# Nanobody variants against a DUF2493 domain-containing protein

The target is a DUF2493 domain-containing protein from Pseudonocardiaceae.

Target sequence: MTRSRILVTGSRDWMDQPFIEYILATWRRHYPDAVLVHGDCRGADRMAGEIWSHWGLPVEAHPADWGTHGHAAGPRRNQRMVTLGADICLAFLTPSSRGTRHCAQLAEAAGIPVYRYVPEESP

Starting nanobody, numbered sequentially along the chain: QVQLQESGGGLVQPGGSLRLSCAASGYTSDNYIMNWVRQAPGEGREWVSGISSNGSPLYYADSVKGRFTIARDNVKNTLYLLMDSLKSDDTAVYYCARLDYYSPTTIVRLYWGQGTQVTVSS

All structures and outcomes described here are computed predictions, and none has been measured.

## Trial 1: phenylalanine in place of Tyr101, leucine in place of Ile107

The starting nanobody is the first reference. In its CDR3, Tyr101 rests against target Tyr115 and Tyr117, while Ile107 grazes target Arg116. Predicted binding is greatly reduced, so the reference stays. The variant has no reliable pose, leaving it unclear whether the missing hydroxyl or the altered branching matters.

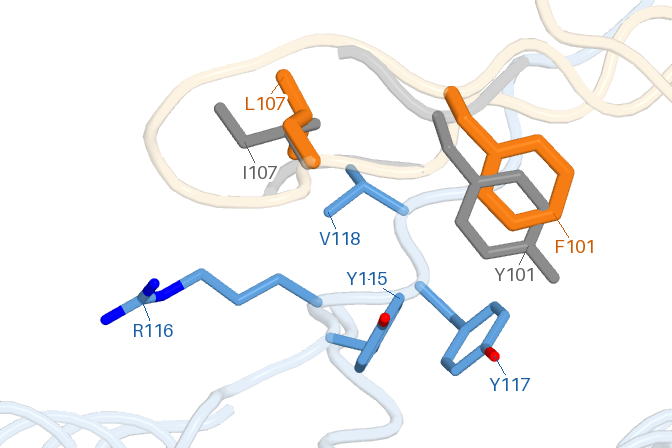
Phenylalanine in place of Tyr101 and leucine in place of Ile107, with old side chains gray, new ones orange and target Tyr115 to Val118 blue. Only one of the repeated predictions is pictured each time, with dashes for its possible hydrogen bonds; a bond that most other predictions lack is treated as absent in the text.

## Trial 2: leucine in place of Ile33, valine in place of Tyr59

Ile33 in CDR1 touches target Thr26, and Tyr59 in CDR2 covers Tyr22 and Ala25 on the same target helix. The variant is predicted to bind far more weakly and is dropped. Its placement is uncertain. Valine may be too short to cover the helix, though either substitution could be responsible.

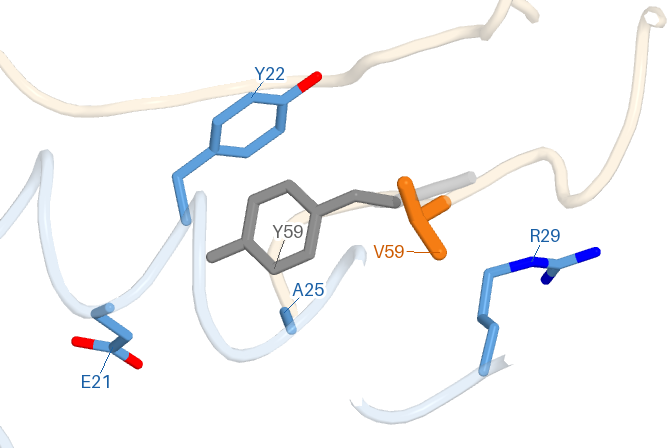
Valine in place of Tyr59, overlaid on the reference pose near target Tyr22 and Ala25.

## Trial 3: isoleucine in place of Leu58

Leu58 in CDR2 lies against target Thr26 and Arg29. Predicted affinity is much higher, and this variant becomes the reference. Isoleucine has the same partners, so local contacts do not explain the gain. Over in CDR3, Thr105 gains a backbone hydrogen bond with target Val114 and Ile107 meets target Val118, while Thr106 loses its backbone bond with target Arg116.

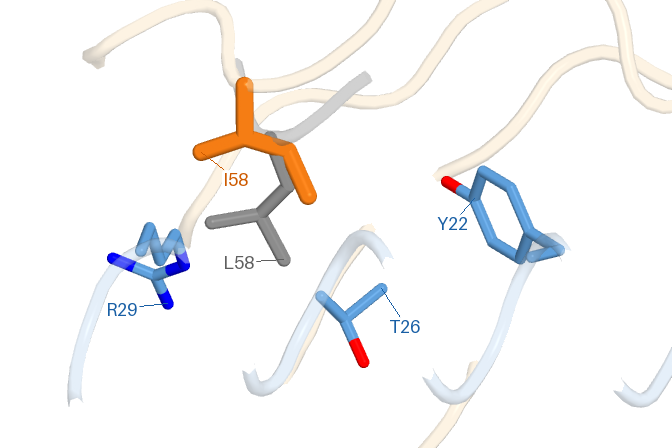
Isoleucine in place of Leu58, with target Tyr22, Thr26 and Arg29.

## Trial 4: methionine in place of Gly50, serine in place of Tyr59

In CDR2, Gly50 just reaches target Tyr22, and Tyr59 leans on target Tyr22 and Ala25. The pair is expected to hurt badly and is not kept. No dependable pose emerges. Methionine might crowd the target tyrosine, or serine might leave it uncovered.

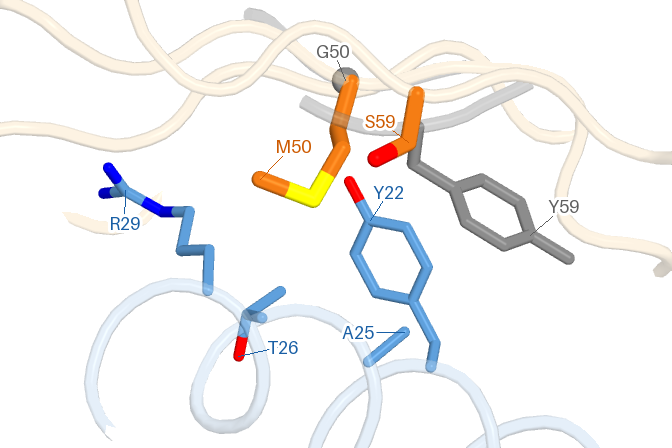
Methionine in place of Gly50 and serine in place of Tyr59, overlaid on the reference pose near target Tyr22 and Ala25.

## Trial 5: aspartate in place of Ser56, asparagine in place of Thr105

Ser56 in CDR2 has no lasting target contact, while Thr105 in CDR3 pairs its backbone with target Val114. Predicted binding is improved, and both substitutions enter the reference.

Binder Asn105 keeps that pairing, adds a side-chain hydrogen bond to the same backbone, touches target Glu108 and bonds through its own backbone to target Arg116. Binder Asp56 only brushes target Arg29. Elsewhere, binder Tyr101 gains a hydrogen bond to target Tyr117, and target Arg116 pairs again with binder Thr106 and contacts binder Ile107. The new amide plausibly secures CDR3 along the target strand, but this trial cannot apportion credit.

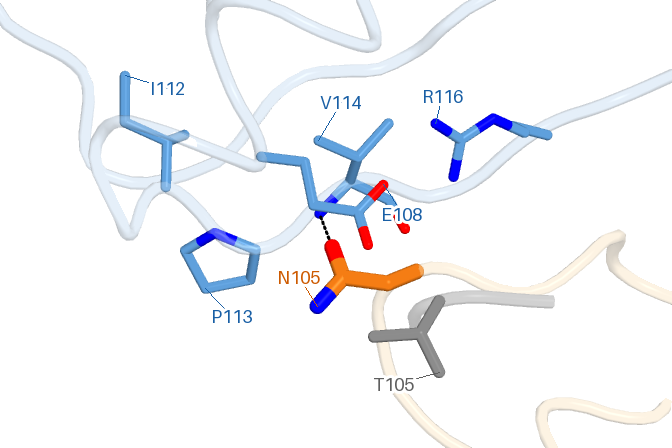
Asparagine in place of Thr105, with target Glu108, Val114 and Arg116.

## Trial 6: phenylalanine in place of Ser52, serine in place of Asn105

Ser52 in CDR2 makes no consistent contact, whereas binder Asn105 engages target Glu108, Val114 and Arg116. By the score the variant is far inferior, and the reference holds. It cannot be placed with confidence. Serine may lack the amide's reach, and phenylalanine may be too bulky for its site.

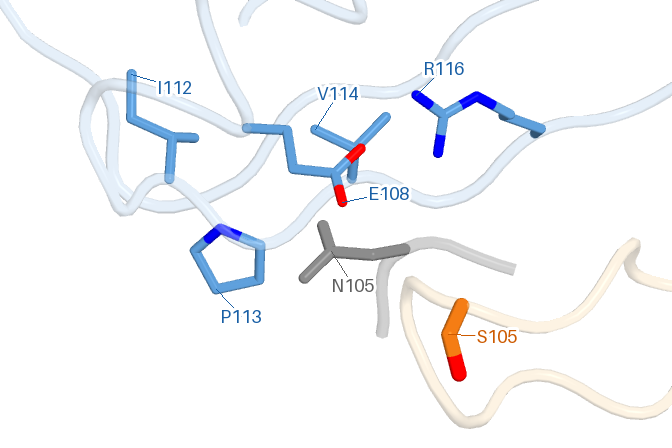
Serine in place of Asn105, overlaid on the reference pose near target Glu108, Val114 and Arg116.

## Trial 7: phenylalanine in place of Ile107, leucine in place of Val108

Binder Ile107 contacts target Arg116 and Val118. Binder Val108 sits against target Tyr115 and Tyr117 and pairs its backbone with target Arg116. Predicted affinity is much lower, so neither substitution is kept.

Both larger residues add contacts, including binder Phe107 with target Leu93 and a backbone bond between binder Leu108 and target Val118. However, binder Tyr101 loses its contact with target Tyr115 and its hydrogen bond to target Tyr117. Extra bulk may unseat the rest of the loop.

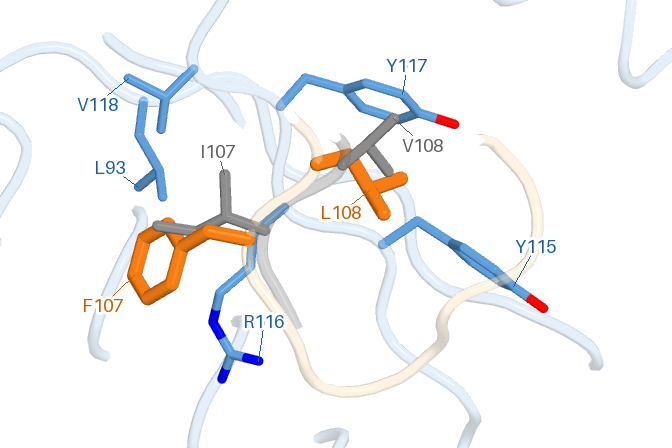
Phenylalanine in place of Ile107 and leucine in place of Val108, with target Leu93 and Tyr115 to Val118.

## Trial 8: lysine in place of Tyr59, isoleucine in place of Ser103

Binder Tyr59 covers target Tyr22 and Ala25, and Ser103 in CDR3 skims target Tyr115. Predicted binding is sharply reduced, and the pair is discarded. There is no trustworthy pose to inspect, but a flexible, charged lysine seems a poor substitute for a ring on this uncharged patch.

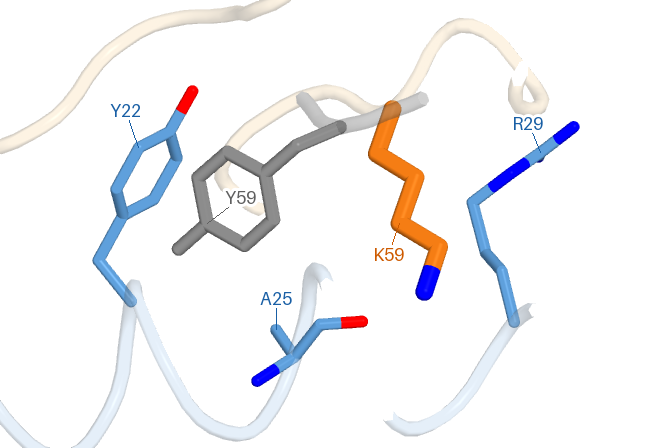
Lysine in place of Tyr59, overlaid on the reference pose near target Tyr22, Ala25 and Arg29.

## Trial 9: glycine in place of Ser103, threonine in place of Ile107

Binder Ser103 has only a glancing contact with target Tyr115, while binder Ile107 spans target Arg116 and Val118. The variant is predicted to bind more tightly and becomes the reference.

Glycine stays marginal, and threonine retains only target Arg116. Binder Leu99 gains contact with target Phe19, binder Pro104 leaves target Tyr115, and binder Asn105 loses its bond to target Arg116. These contacts do not readily explain the gain. Glycine might ease the loop's turn, or polar threonine might suit the neighboring arginine.

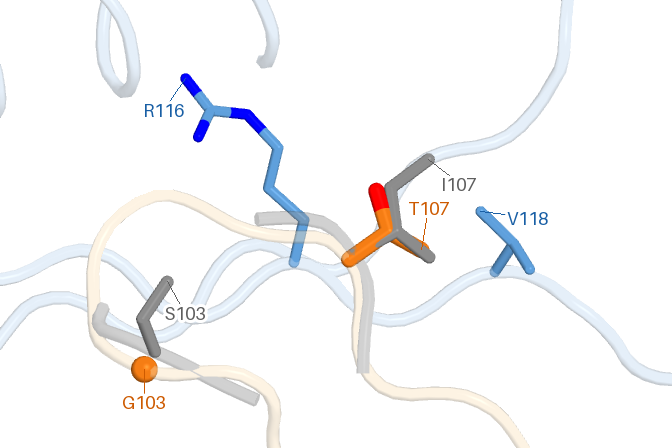
Glycine in place of Ser103 and threonine in place of Ile107, with target Arg116 and Val118.

## Trial 10: arginine in place of Gly103, isoleucine in place of Thr106

Binder Gly103 grazes target Tyr115, and binder Thr106 pairs its backbone with target Arg116. Together the substitutions are expected to hurt, and the reference stands. Arginine finds no stable partner, isoleucine loses the pairing, and a salt bridge between framework Arg45 and target Glu120 disappears. Either substitution could be shifting the loop off the strand.

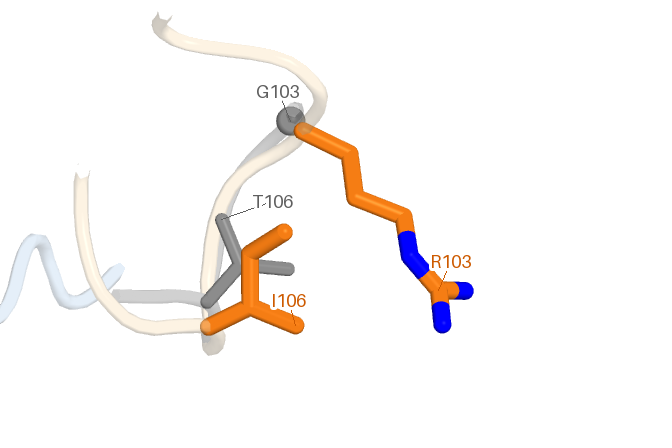
Arginine in place of Gly103 and isoleucine in place of Thr106, with no target residue near enough to draw.

## Trial 11: serine in place of Asn105, isoleucine in place of Thr107

Binder Asn105 touches target Glu108 and bonds to target Val114 through both backbone and side chain. Binder Thr107 rests on target Arg116. Predicted affinity is lower, and the variant is set aside. Serine hydrogen-bonds to target Glu108 but lacks the side-chain bond to target Val114, while isoleucine shifts to target Val118. Either change may loosen the fit along the strand.

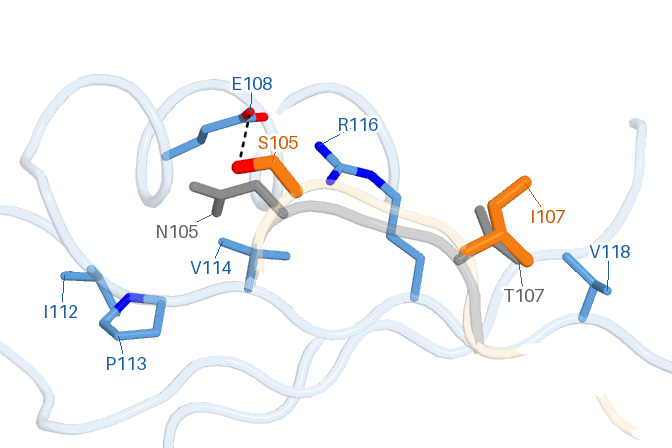
Serine in place of Asn105 and isoleucine in place of Thr107, with target Glu108, Val114, Arg116 and Val118.

## Trial 12: valine in place of Asn35, leucine in place of Ile58

Asn35 in CDR1 touches and hydrogen-bonds to target Tyr22, and binder Ile58 meets target Thr26 and Arg29. This variant is far inferior by the score and is not adopted. Valine keeps the contact but cannot form the bond. Leucine keeps both partners, and the backbone of binder Pro57 gains a bond to target Arg29. The lost hydrogen bond is a plausible cause, though it is not isolated.

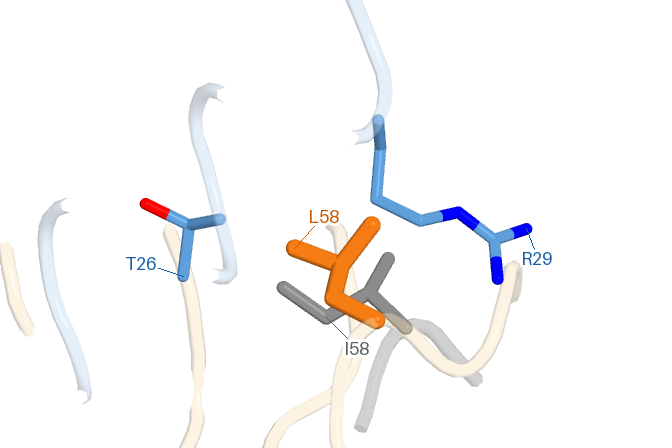
Leucine in place of Ile58, with target Thr26 and Arg29.

## Trial 13: asparagine in place of Ser52, leucine in place of Ile58

Binder Ser52 has no regular partner, and binder Ile58 lies on target Thr26 and Arg29. Predicted binding is essentially unchanged, so the reference remains.

Asparagine also finds no partner, and leucine keeps the existing ones. New hydrogen bonds run from the backbones of binder Ser49 and Gly50 to target Tyr22, and from that of binder Pro57 to target Arg29. Set against trial 3, this suggests that the preference for isoleucine depends on context, or that asparagine offsets its loss.

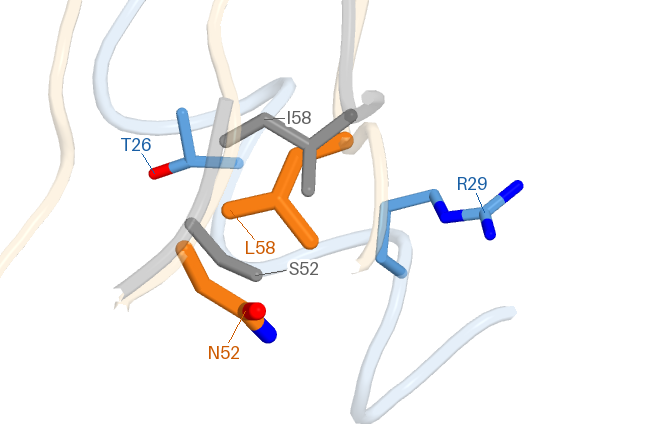
Asparagine in place of Ser52 and leucine in place of Ile58, with target Thr26 and Arg29.

## Trial 14: threonine in place of Asn105

Binder Asn105 sits beside target Glu108 and hydrogen-bonds to the backbone of target Val114. Predicted binding is reduced, and asparagine stays. Threonine still touches the glutamate but loses the bonds to the valine, and binder Thr107 leaves target Arg116. This single substitution shows that asparagine itself contributes, probably because its amide reaches the target backbone.

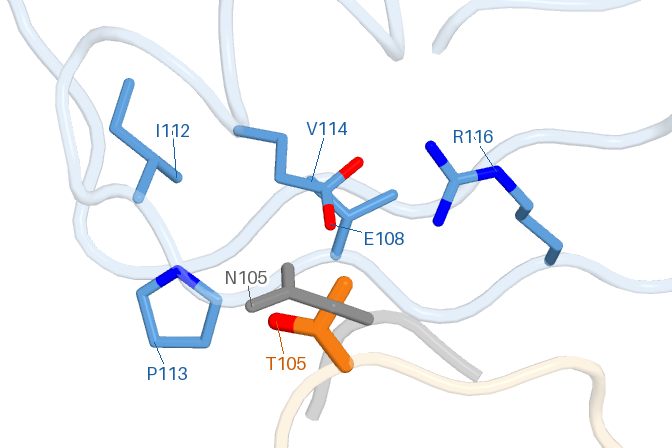
Threonine in place of Asn105, with target Glu108, Val114 and Arg116.

## Trial 15: alanine in place of Tyr101, aspartate in place of Pro104

Binder Tyr101 nestles among target Trp27, Tyr115 and Tyr117, hydrogen-bonding to the last. Binder Pro104 meets target Pro113. The pair is expected to hurt severely and is dropped. No reliable pose is available. Alanine presumably leaves the aromatic cluster unfilled, and losing proline may slacken the loop.

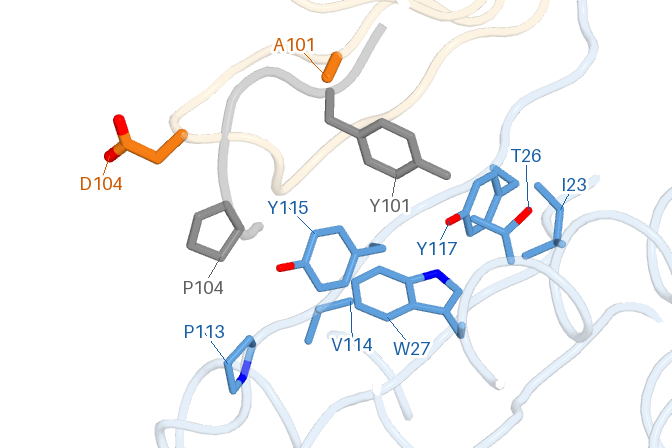
Alanine in place of Tyr101 and aspartate in place of Pro104, with target Trp27, Pro113, Tyr115 and Tyr117.

## Trial 16: threonine in place of Ile33, aspartate in place of Tyr59

Binder Ile33 contacts target Thr26, and binder Tyr59 lies over target Tyr22 and Ala25. Predicted affinity is far lower, leaving the reference in place. Threonine trades the old contact for a hydrogen bond to target Tyr22, and aspartate makes no lasting contact. The new bond apparently cannot compensate for lost nonpolar packing on the helix.

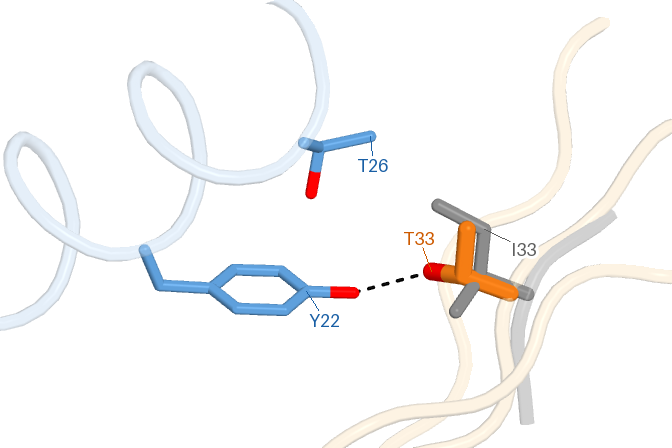
Threonine in place of Ile33, with target Tyr22 and Thr26.

## Trial 17: tryptophan in place of Thr106

Binder Thr106 forms a backbone hydrogen bond with target Arg116. The variant is predicted to bind much more weakly, so threonine stays. Tryptophan keeps the bond and adds contact with target Tyr115. Despite other added contacts, binder Ile33 leaves target Thr26, binder Arg45 loses its salt bridge to target Glu120, and binder Tyr101 loses its bond to target Tyr117. Accommodating the large ring may shift the whole nanobody.

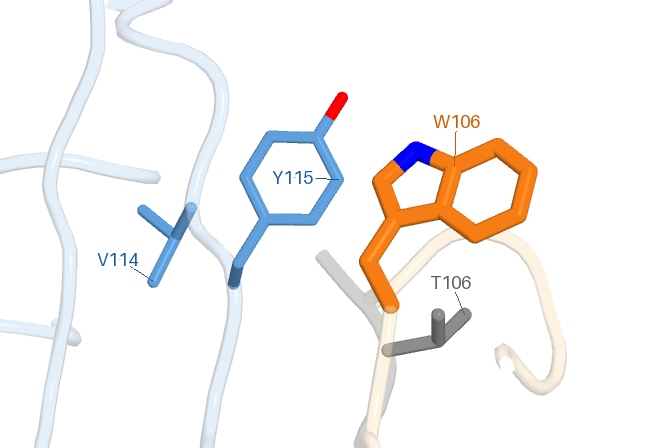
Tryptophan in place of Thr106, with target Val114 and Tyr115.

## Trial 18: phenylalanine in place of Leu99, leucine in place of Tyr101

In CDR3, Leu99 touches target Phe19 and Tyr22, while Tyr101 engages target Trp27, Tyr115 and Tyr117. Predicted binding is strongly reduced, and neither substitution is kept. Phenylalanine additionally reaches target Ile23, but leucine holds only target Tyr115 and has no hydroxyl to bond with. Losing the tyrosine may be the larger cost, although crowding by phenylalanine cannot be excluded.

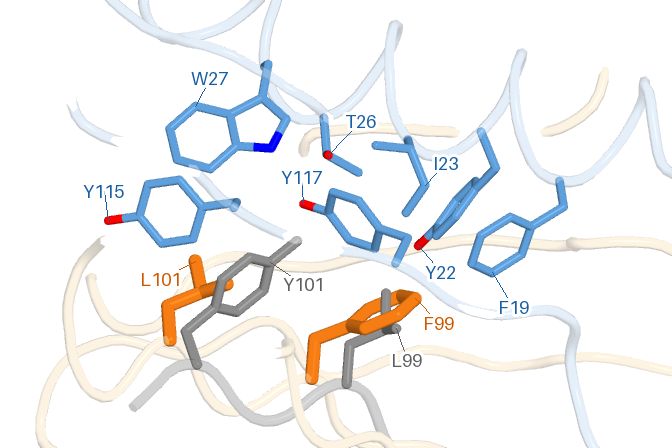
Phenylalanine in place of Leu99 and leucine in place of Tyr101, with target Phe19, Tyr22, Ile23, Trp27, Tyr115 and Tyr117.

## The resulting design

The best design overall comes from trial 9 and is far superior to the start by the score. It carries Asp56, Ile58, Gly103, Asn105 and Thr107, and its interface is predicted with confidence.

Final sequence: QVQLQESGGGLVQPGGSLRLSCAASGYTSDNYIMNWVRQAPGEGREWVSGISSNGDPIYYADSVKGRFTIARDNVKNTLYLLMDSLKSDDTAVYYCARLDYYGPNTTVRLYWGQGTQVTVSS

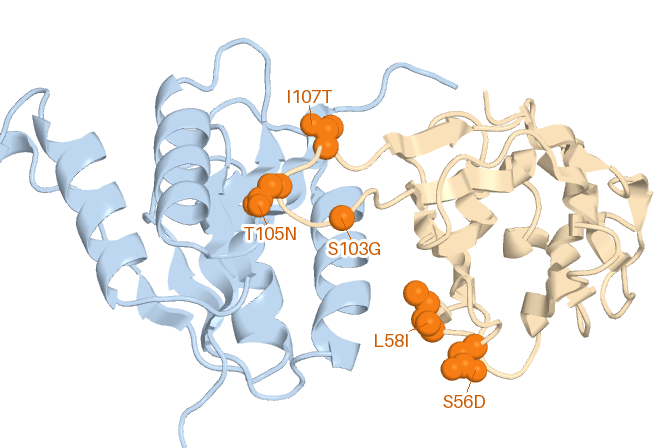
The final complex, with the target pale blue, the binder pale orange and side chains that differ from the start as orange spheres.

## What this target wants from a binder

Along the target strand from Val114 to Val118, the predictions favor backbone pairing by CDR3 positions 105, 106 and 108. They favor asparagine at 105 and compact side chains after it, as in binder Thr106, Thr107 and Val108, with binder Tyr101 in the target's aromatic cluster. Binder Gly103 and Thr107 are supported as a pair, and Asp56 only alongside Asn105.

On the target helix around Tyr22, the favored design offers nonpolar surface from Ile33, Trp47, Ile58, Tyr59 and Leu99, plus a hydrogen bond from Asn35. Its framework Arg45, Tyr95 and Trp112, never varied here, meet the target's tail at Glu120 and Pro123.

The predictions disfavor extra bulk at binder positions 106 to 108, even when it adds contacts. They also strongly disfavor every variant lacking binder Tyr59 or Tyr101, although each of those carries a second substitution.